Edits to an antibody Fv against a DUF3168 protein

The starting design is an antibody Fv that sits across several strands and neighboring loops of its target, a DUF3168 domain-containing protein from Streptosporangiaceae. Nothing here was measured: every structure and outcome is a computed prediction.

Target: MTPLPSRPLVDALLASWRAAVPDTLKIHDAQASPDAEPPYAVAYFDTGMKSGFHRDLTNDGPNELRYQITSVGATRDQAAWVADKMAAAVLGTVATVSGRRVWPAIEEGSQPVRREDDGTALFFATAQYLTRSDPT

Starting design: VH: EVQLVESGGGLVQPGGSLRLSCATSGYIFGFTYLHWMRQAPGKGLEWVAGIRLDKGRTSYADSVKGRFTISVDKSKNTLYLQMNSLRAEDTAVYYCARKHLFPIPFGDNPRGVWGQGTLVTVSS VL: DIQMTQSPSSLSASVGDRVTITCRASQDIEDSLNWYQQKPGKAPKLLIYYADTLQSGVPSRFSGSGSGTDYTLTISSLQPEDFATYYCQQSFSLPYTFGAGTKVEIK

Co-folded model of the target and the binder:
């Protein structure tokens, strides 16, 4: 099979999640340099960026996209609220990409709310997902 | 693989100035803290300065506040430390370090990475 | 500033020994504790963050534990390459502060 480009799928996923969460919850691509204030989420996509991934967590092919959602709050409760909204958006929507069949996301792991250190006064939770797609 | 390379160390007289550079390999995420640490010969580790990239906020240890300036040129992936009014007690190996604000379990994204260090000697 | 009291300052042990190093913070640091290894002439290397989370690529013989003010680094079976100085560092608030270090010598 010819490898599918990742950017159209990434864009479609972000759009579907943004439509599924309250307008006050901003979703950021980790490659951007935003001046972000809680509540927000950060998406880290494994699209072959130079920082790479461990072999154990590699994309198994161009049709499999792995990513992490980091859900951020100014309090533990706010971070938990972001995490709930993001899990519902990721698992409860299926993106539309022209020329592709996109499968529902699979959660591969999640971690409970933790305080970020460095005096940031931020709380966060992380979850890892897989989205598959095939040409139609 | 992430690598940090410091340069710009050397011998300087008290009251002098020096600018350290830290070239970083790879892309710098916006949610990243960059730091300068130092270690005087035969002594322990000391935090010197930091910059939080997502807010552009800088912080300094009391011992260097007003004399040192941390900055970043994102287009060159380079961290700087401008050191003015240097004193003998500033003599140390200076390390740069990069820390992602949140753990990233994918890929080769270690929580914290340190450079090899560059020696600054402040002496008459 | 948060003071970090590290003990012992040095120790000697044989290959295969279990080694423990302790670190006490002057206040609750909510598991915001790192452990570093530094070999002579080299930069510090992060071993453990968030008190108990092993950095990628670090051997599983290293482990961290503790909470609140009291934290411990354990090397379950000391190896010749573990000869180094170990530092704890709180990352709860700036300025970061480090323990004075523990030099581990192989008998």
């Amino acid at each position: 099979m010819t490898p599918l480009p990742s950017r159209p799928l990434v864009d479609a996923l972000l759009a579907s999640w943004r439509a599924a969460v309250p307008d006050t919850l901003k979703i950021h691509d980790a490659q951007a340099s935003p001046d972000a204030e809680p509540p927000y989420a950060v998406a880290y996509f494994d699209t072959g960026m130079k920082s790479g991934f461990h072999r154990d967590l590699t994309n198994d092919g161009p049709n499999e996209l792995r990513y992490q959602i980091t859900s951020v709050g100014a309090t533990r409760d706010q971070a938990a609220w972001v995490a709930d909204k993001m899990a519902a958006a990721v698992l409860g929507t299926v993106a539309t990409v022209s020329g592709r069949r996109v499968w529902p996301a699979i959660e591969e792991g999640s971690q409970p709310v933790r305080r970020e250190d460095d005096g940031t006064a931020l709380f966060f939770a992380t979850a890892q997902y897989l989205t598959r797609s095939d040409p139609t | 693989e992430v690598q940090l390379v410091e340069s710009g160390g050397g011998l300087v007289q008290p009251g002098g100035s020096l600018r350290l550079s830290c070239a970083t390999s790879g892309y710098i995420f916006g949610f990243t803290y960059l730091h300068w640490m130092r270690q005087a010969p035969g002594k322990g580790l000391e935090w010197v300065a930091g910059i939080r990239l997502d807010k552009g906020r800088t912080s300094y240890a009391d011992s260097v506040k007003g004399r040192f300036t941390i900055s970043v040129d994102k287009s060159k992936n380079t961290l700087y430390l401008q050191m003015n009014s240097l004193r003998a007690e500033d003599t140390a190996v200076y390390y740069c370090a990069r820390k992602h604000l949140f753990p990233i379990p994918f890929g080769d994204n270690p929580r914290g990475v340190w450079g090899q260090g560059t020696l600054v000697t402040v002496s008459s | 500033d948060i003071q970090m009291t590290q003990s012992p300052s040095s120790l000697s042990a044989s290959v295969g020994d279990r080694v423990t190093i302790t670190c006490r913070a002057s206040q609750d640091i909510e598991d915001s504790l790192n452990w570093y290894q530094q070999k002579p002439g080299k930069a510090p290397k992060l071993l453990i963050y968030y008190a108990d989370t092993l950095q990628s690529g670090v051997p599983s013989r290293f482990s961290g534990s503790g909470s609140g003010t009291d934290y411990t680094l354990t090397i379950s079976s000391l190896q010749p390459e573990d000869f180094a100085t170990y530092y704890c560092q709180q990352s709860f608030s700036l300025p970061y502060t480090f323990g004075a270090g523990t030099k581990v010598e192989i008998k």

Binder residues are labelled VH or VL, and each chain is numbered sequentially. In CDR-H3, VH Phe102 rests on target Thr70, Val72, Glu116 and Phe124, and the stretch through VH Phe106 covers target Tyr44, Gln68 and Gln128. VH Phe31 lies against target Pro34, Ala36, Tyr40 and Val42. Both chains meet an acidic target loop containing Glu116, Asp117 and Asp118. Each variant is made from and compared with the best design so far, called the parent.

1. Does the VH Leu101Ile variant bind better or worse than the parent? Prediction: better, and the edit is carried forward. The CDR-H3 leucine only grazes target Glu116, whereas isoleucine packs against it, perhaps because branching nearer the backbone fits better here. VL Tyr50 gains contact with target Asp117. However, VH Lys99 and VH Arg111 lose their salt bridges to target Glu116, and VH Arg52 loosens from target Thr120, so the contacts only partly explain the gain.

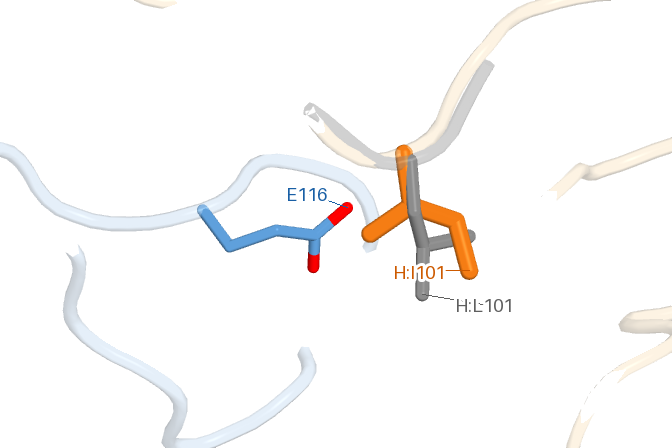
VH Leu101Ile beside target Glu116, with the old side chain gray, the new one orange and the target blue. Each close-up shows one of several predicted models, with close polar atoms joined by dashes; some don't hold up in repeat predictions, and the text doesn't count them.

2. Is VH Arg52Tyr a help, a hindrance or neither for binding? Prediction: a large hindrance, so the parent stays. The CDR-H2 arginine lightly touches target Glu116, Thr120 and Leu122, while tyrosine just brushes target Asp118. The pose shifts, costing VH Lys55 its bonds to target Asp35 and Ala36, and VH Phe31 its packing on that alanine. A flexible, positive side chain near the acidic loop may help position the Fv.

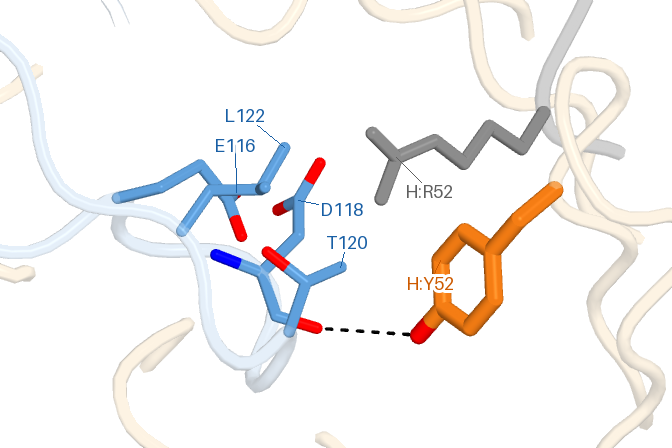
VH Arg52Tyr with target Glu116, Asp118, Thr120 and Leu122.

3. Does VL Asp52Ser improve binding? Prediction: no, it is roughly neutral and is not kept. The CDR-L2 aspartate makes only glancing contact with target Arg114, and serine has no lasting contact. Despite the opposite charges, the original pair seems to contribute little.

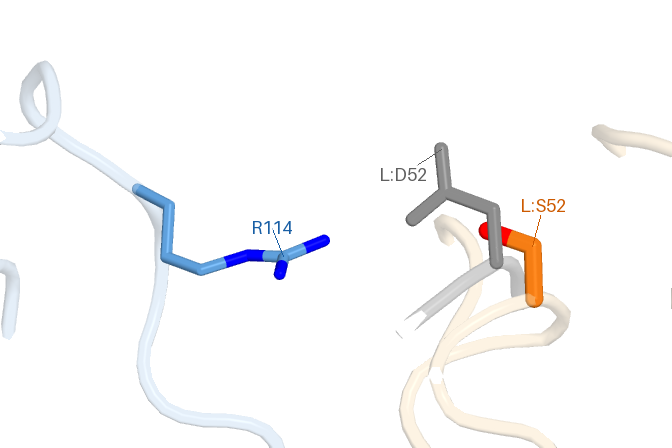
VL Asp52Ser with target Arg114.

4. After VL Tyr50Asn, does binding go down? Prediction: yes, sharply, and the tyrosine stays. Its ring, in CDR-L2, lies against target Arg114, Asp117 and Phe124, whereas asparagine holds no steady contact. VL Ser91 also loses its hydrogen bonds to target Asp117 and Asp118. The broad ring probably braces the acidic loop in a way that a short amide cannot.

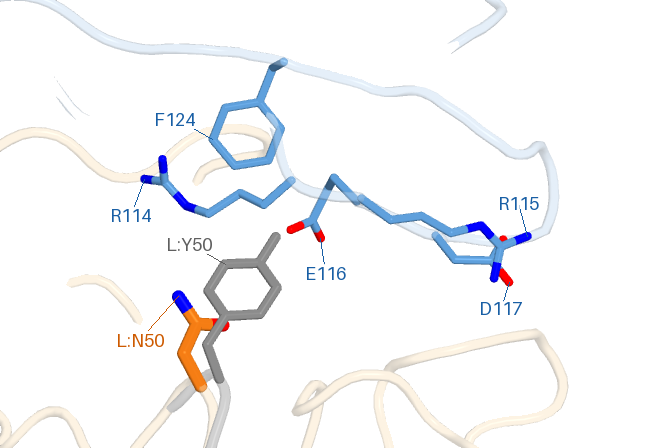
VL Tyr50Asn with target Arg114 through Asp117 and Phe124.

5. Does the VL Tyr96Met variant bind better or worse than the parent? Prediction: about the same, so the parent stays. The CDR-L3 tyrosine packs against and hydrogen-bonds to target Asp118, which methionine scarcely reaches. A new hydrogen bond from VH Arg52 to target Thr120 may offset the loss.

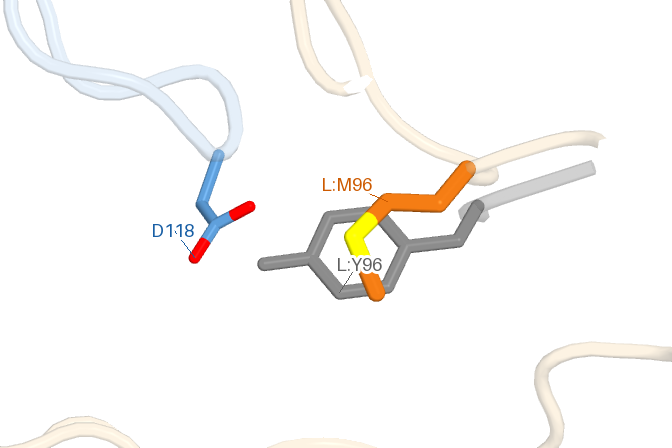
VL Tyr96Met with target Asp118.

6. Does VH Phe102Ile help binding, hinder it or do neither? Prediction: it hinders greatly and is dropped. The CDR-H3 phenylalanine covers target Thr70, Val72, Glu116 and Phe124. With isoleucine, the Fv cannot be placed reliably, so its new contacts are unknown. This largely nonpolar patch plausibly needs the reach and flat face of an aromatic ring.

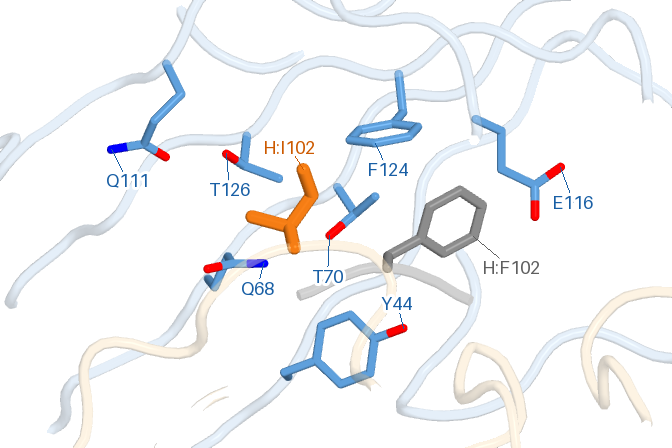
VH Phe102Ile with target residues including Thr70, Glu116 and Phe124.

7. Does VH Arg52Ser improve binding? Prediction: no, it makes binding far worse, and arginine stays. The Fv adopts a different pose, with serine against target Leu57 in place of arginine's light contacts with target Glu116, Thr120 and Leu122. Both a large and a small neutral replacement disturb the pose, suggesting that arginine's charge or shape matters more than bulk alone.

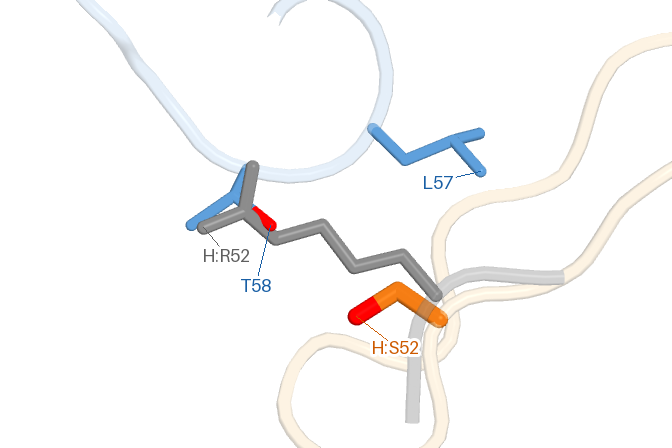
VH Arg52Ser with target Leu57 and Thr58, the old binder laid onto the new pose.

8. Does binding fall after VH Gly30Leu? Prediction: yes, it falls, so glycine stays. This CDR-H1 glycine skims target Ala30, Ala32 and Ser33. Leucine packs against that serine, but neighboring VH Phe31 loses contact with target His28 and Pro34. The added bulk, or the loss of glycine's flexibility, may unseat the ring.

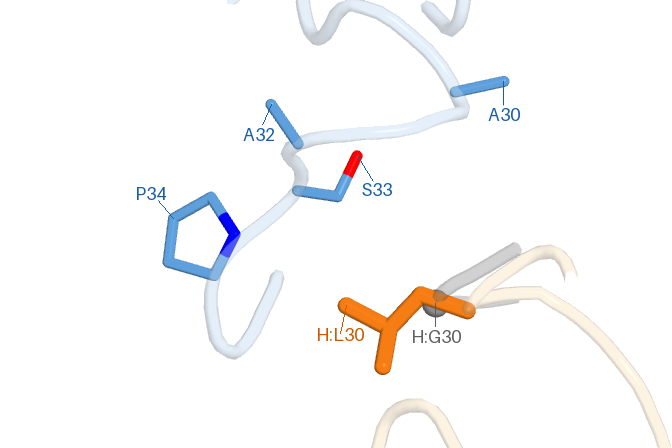
VH Gly30Leu with target Ala30, Ala32, Ser33 and Pro34.

9. Does the VH Lys55Arg variant bind better or worse than the parent? Prediction: better, and it becomes the new parent. The CDR-H2 lysine forms salt bridges with target Asp35 and Glu37 and a hydrogen bond to the backbone of target Ala36. Arginine trades these for packing against target Leu122, while VL Ser91 loses its backbone bond to target Asp118. Arginine keeps the charge and offers a broader, flatter tip, but these contacts do not readily explain the improvement.

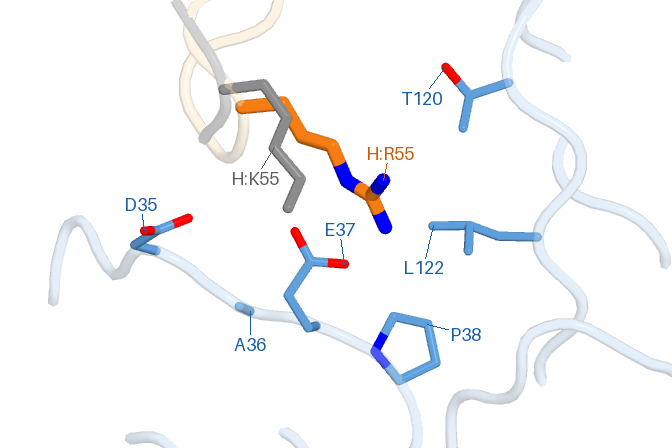
VH Lys55Arg with target Asp35 through Pro38, Thr120 and Leu122.

10. Is VH Phe31Trp a help, a hindrance or neither for binding? Prediction: a hindrance, and it is not kept. In CDR-H1, tryptophan retains phenylalanine's contacts with target His28, Pro34, Ala36, Tyr40 and Val42 and adds target Ala30. VH Phe102 also gains packing on target Glu116. The contacts do not account for the decline, though the larger ring may fit with some strain.

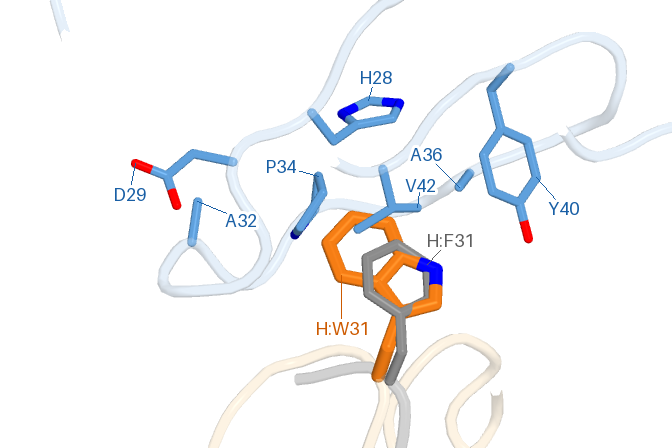
VH Phe31Trp with target residues including His28, Pro34, Tyr40 and Val42.

11. Does VH Phe102Tyr improve binding? Prediction: yes, and the edit is carried forward. The ring still covers target Thr70, Val72 and Phe124, now packs against target Glu116, and adds hydrogen bonds to that glutamate and target Tyr40. The hydroxyl appears to suit the polar rim of this patch. Elsewhere, VH Tyr33 and VH Arg55 gain bonds to the target backbone, VH Phe31 trades target Ala36 for Ala30, and VL Tyr50 and VL Tyr96 give up some contact with the acidic loop.

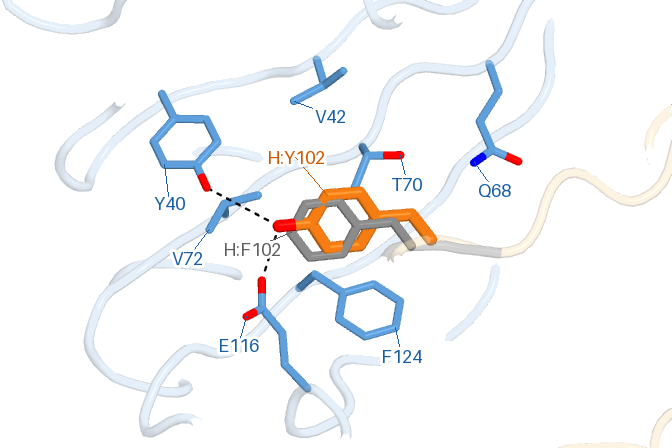
VH Phe102Tyr with target residues including Tyr40, Thr70, Val72, Glu116 and Phe124.

12. After VH Tyr33Ser, does binding go down? Prediction: no, it stays about level, and the parent is retained. The CDR-H1 tyrosine packs against and hydrogen-bonds to target Asp117 and Asp118, while serine only brushes the latter. VL Glu30 also loses a salt bridge to target Arg76. Other residues may compensate: VH Lys99 and VL Tyr96 gain bonds to target Asp118, and VL Tyr50 regains target Asp117.

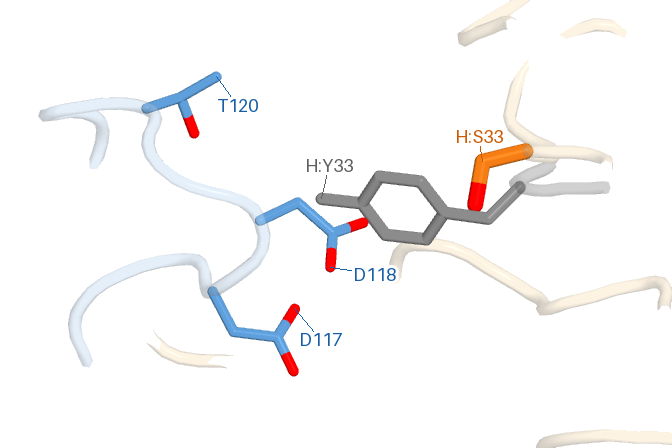
VH Tyr33Ser with target Asp117, Asp118 and Thr120.

13. Does the VL Ser91Asp variant bind better or worse than the parent? Prediction: far worse, so serine stays. This CDR-L3 serine hydrogen-bonds to target Asp117 and, backbone to backbone, to target Asp118. Aspartate loses both bonds and presses a negative charge against target Asp117, making repulsion the likely cause. Hydrogen bonds from VH Tyr33 to target Asp117 and from VH Asn109 to target Tyr44 also disappear.

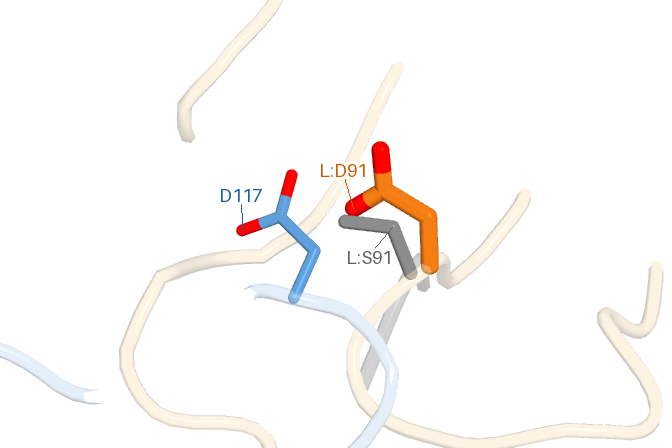
VL Ser91Asp with target Asp117.

14. Does VH Tyr27Ile help binding, hinder it or do neither? Prediction: it hinders, and the parent stays. The CDR-H1 tyrosine rests against target Phe53, whereas isoleucine finds no stable partner, probably because it lacks the ring's reach. VH Tyr33 also loses its bond to the backbone of target Asp117, and VL Glu30 its salt bridge to target Arg76.

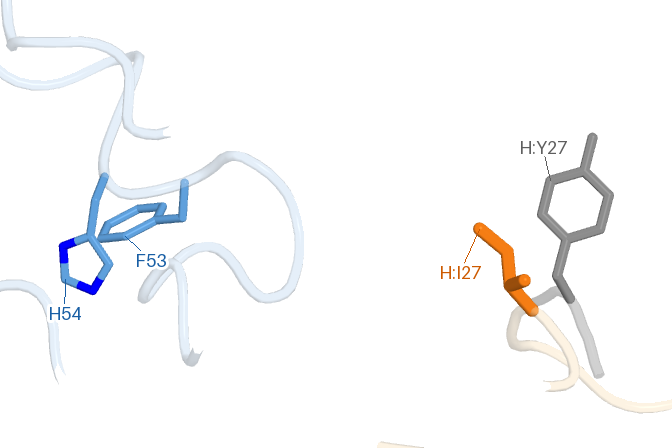
VH Tyr27Ile with target Phe53 and His54.

The best design overall is VH Leu101Ile + VH Lys55Arg + VH Phe102Tyr. It is predicted to bind far better than the starting design, with a confidently modelled interface.

Final design: VH: EVQLVESGGGLVQPGGSLRLSCATSGYIFGFTYLHWMRQAPGKGLEWVAGIRLDRGRTSYADSVKGRFTISVDKSKNTLYLQMNSLRAEDTAVYYCARKHIYPIPFGDNPRGVWGQGTLVTVSS VL: DIQMTQSPSSLSASVGDRVTITCRASQDIEDSLNWYQQKPGKAPKLLIYYADTLQSGVPSRFSGSGSGTDYTLTISSLQPEDFATYYCQQSFSLPYTFGAGTKVEIK

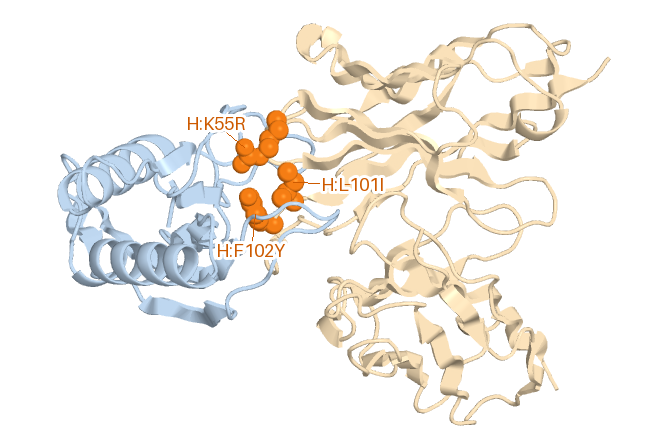
The final complex, with the target pale blue, the binder pale orange and the edited side chains as orange spheres.

Against the target's strands, the predictions favor an aromatic ring at VH 102, preferably tyrosine, with isoleucine before it. VH Pro103 through Phe106 extend that contact, although no variant tests them. Elsewhere, they favor tyrosine at VH 27 and VL 50, glycine at VH 30, phenylalanine at VH 31 and arginine at VH 55. At the acidic loop, they favor arginine at VH 52 and a small, neutral hydrogen-bonding serine at VL 91. VH 33, VL 52 and VL 96 tolerate the replacements tried. The predictions argue against placing negative charge beside target Asp117, neutralizing VH Arg52, adding bulk at VH 30 or VH 31, and removing the rings at VH 27, VH 102 or VL 50.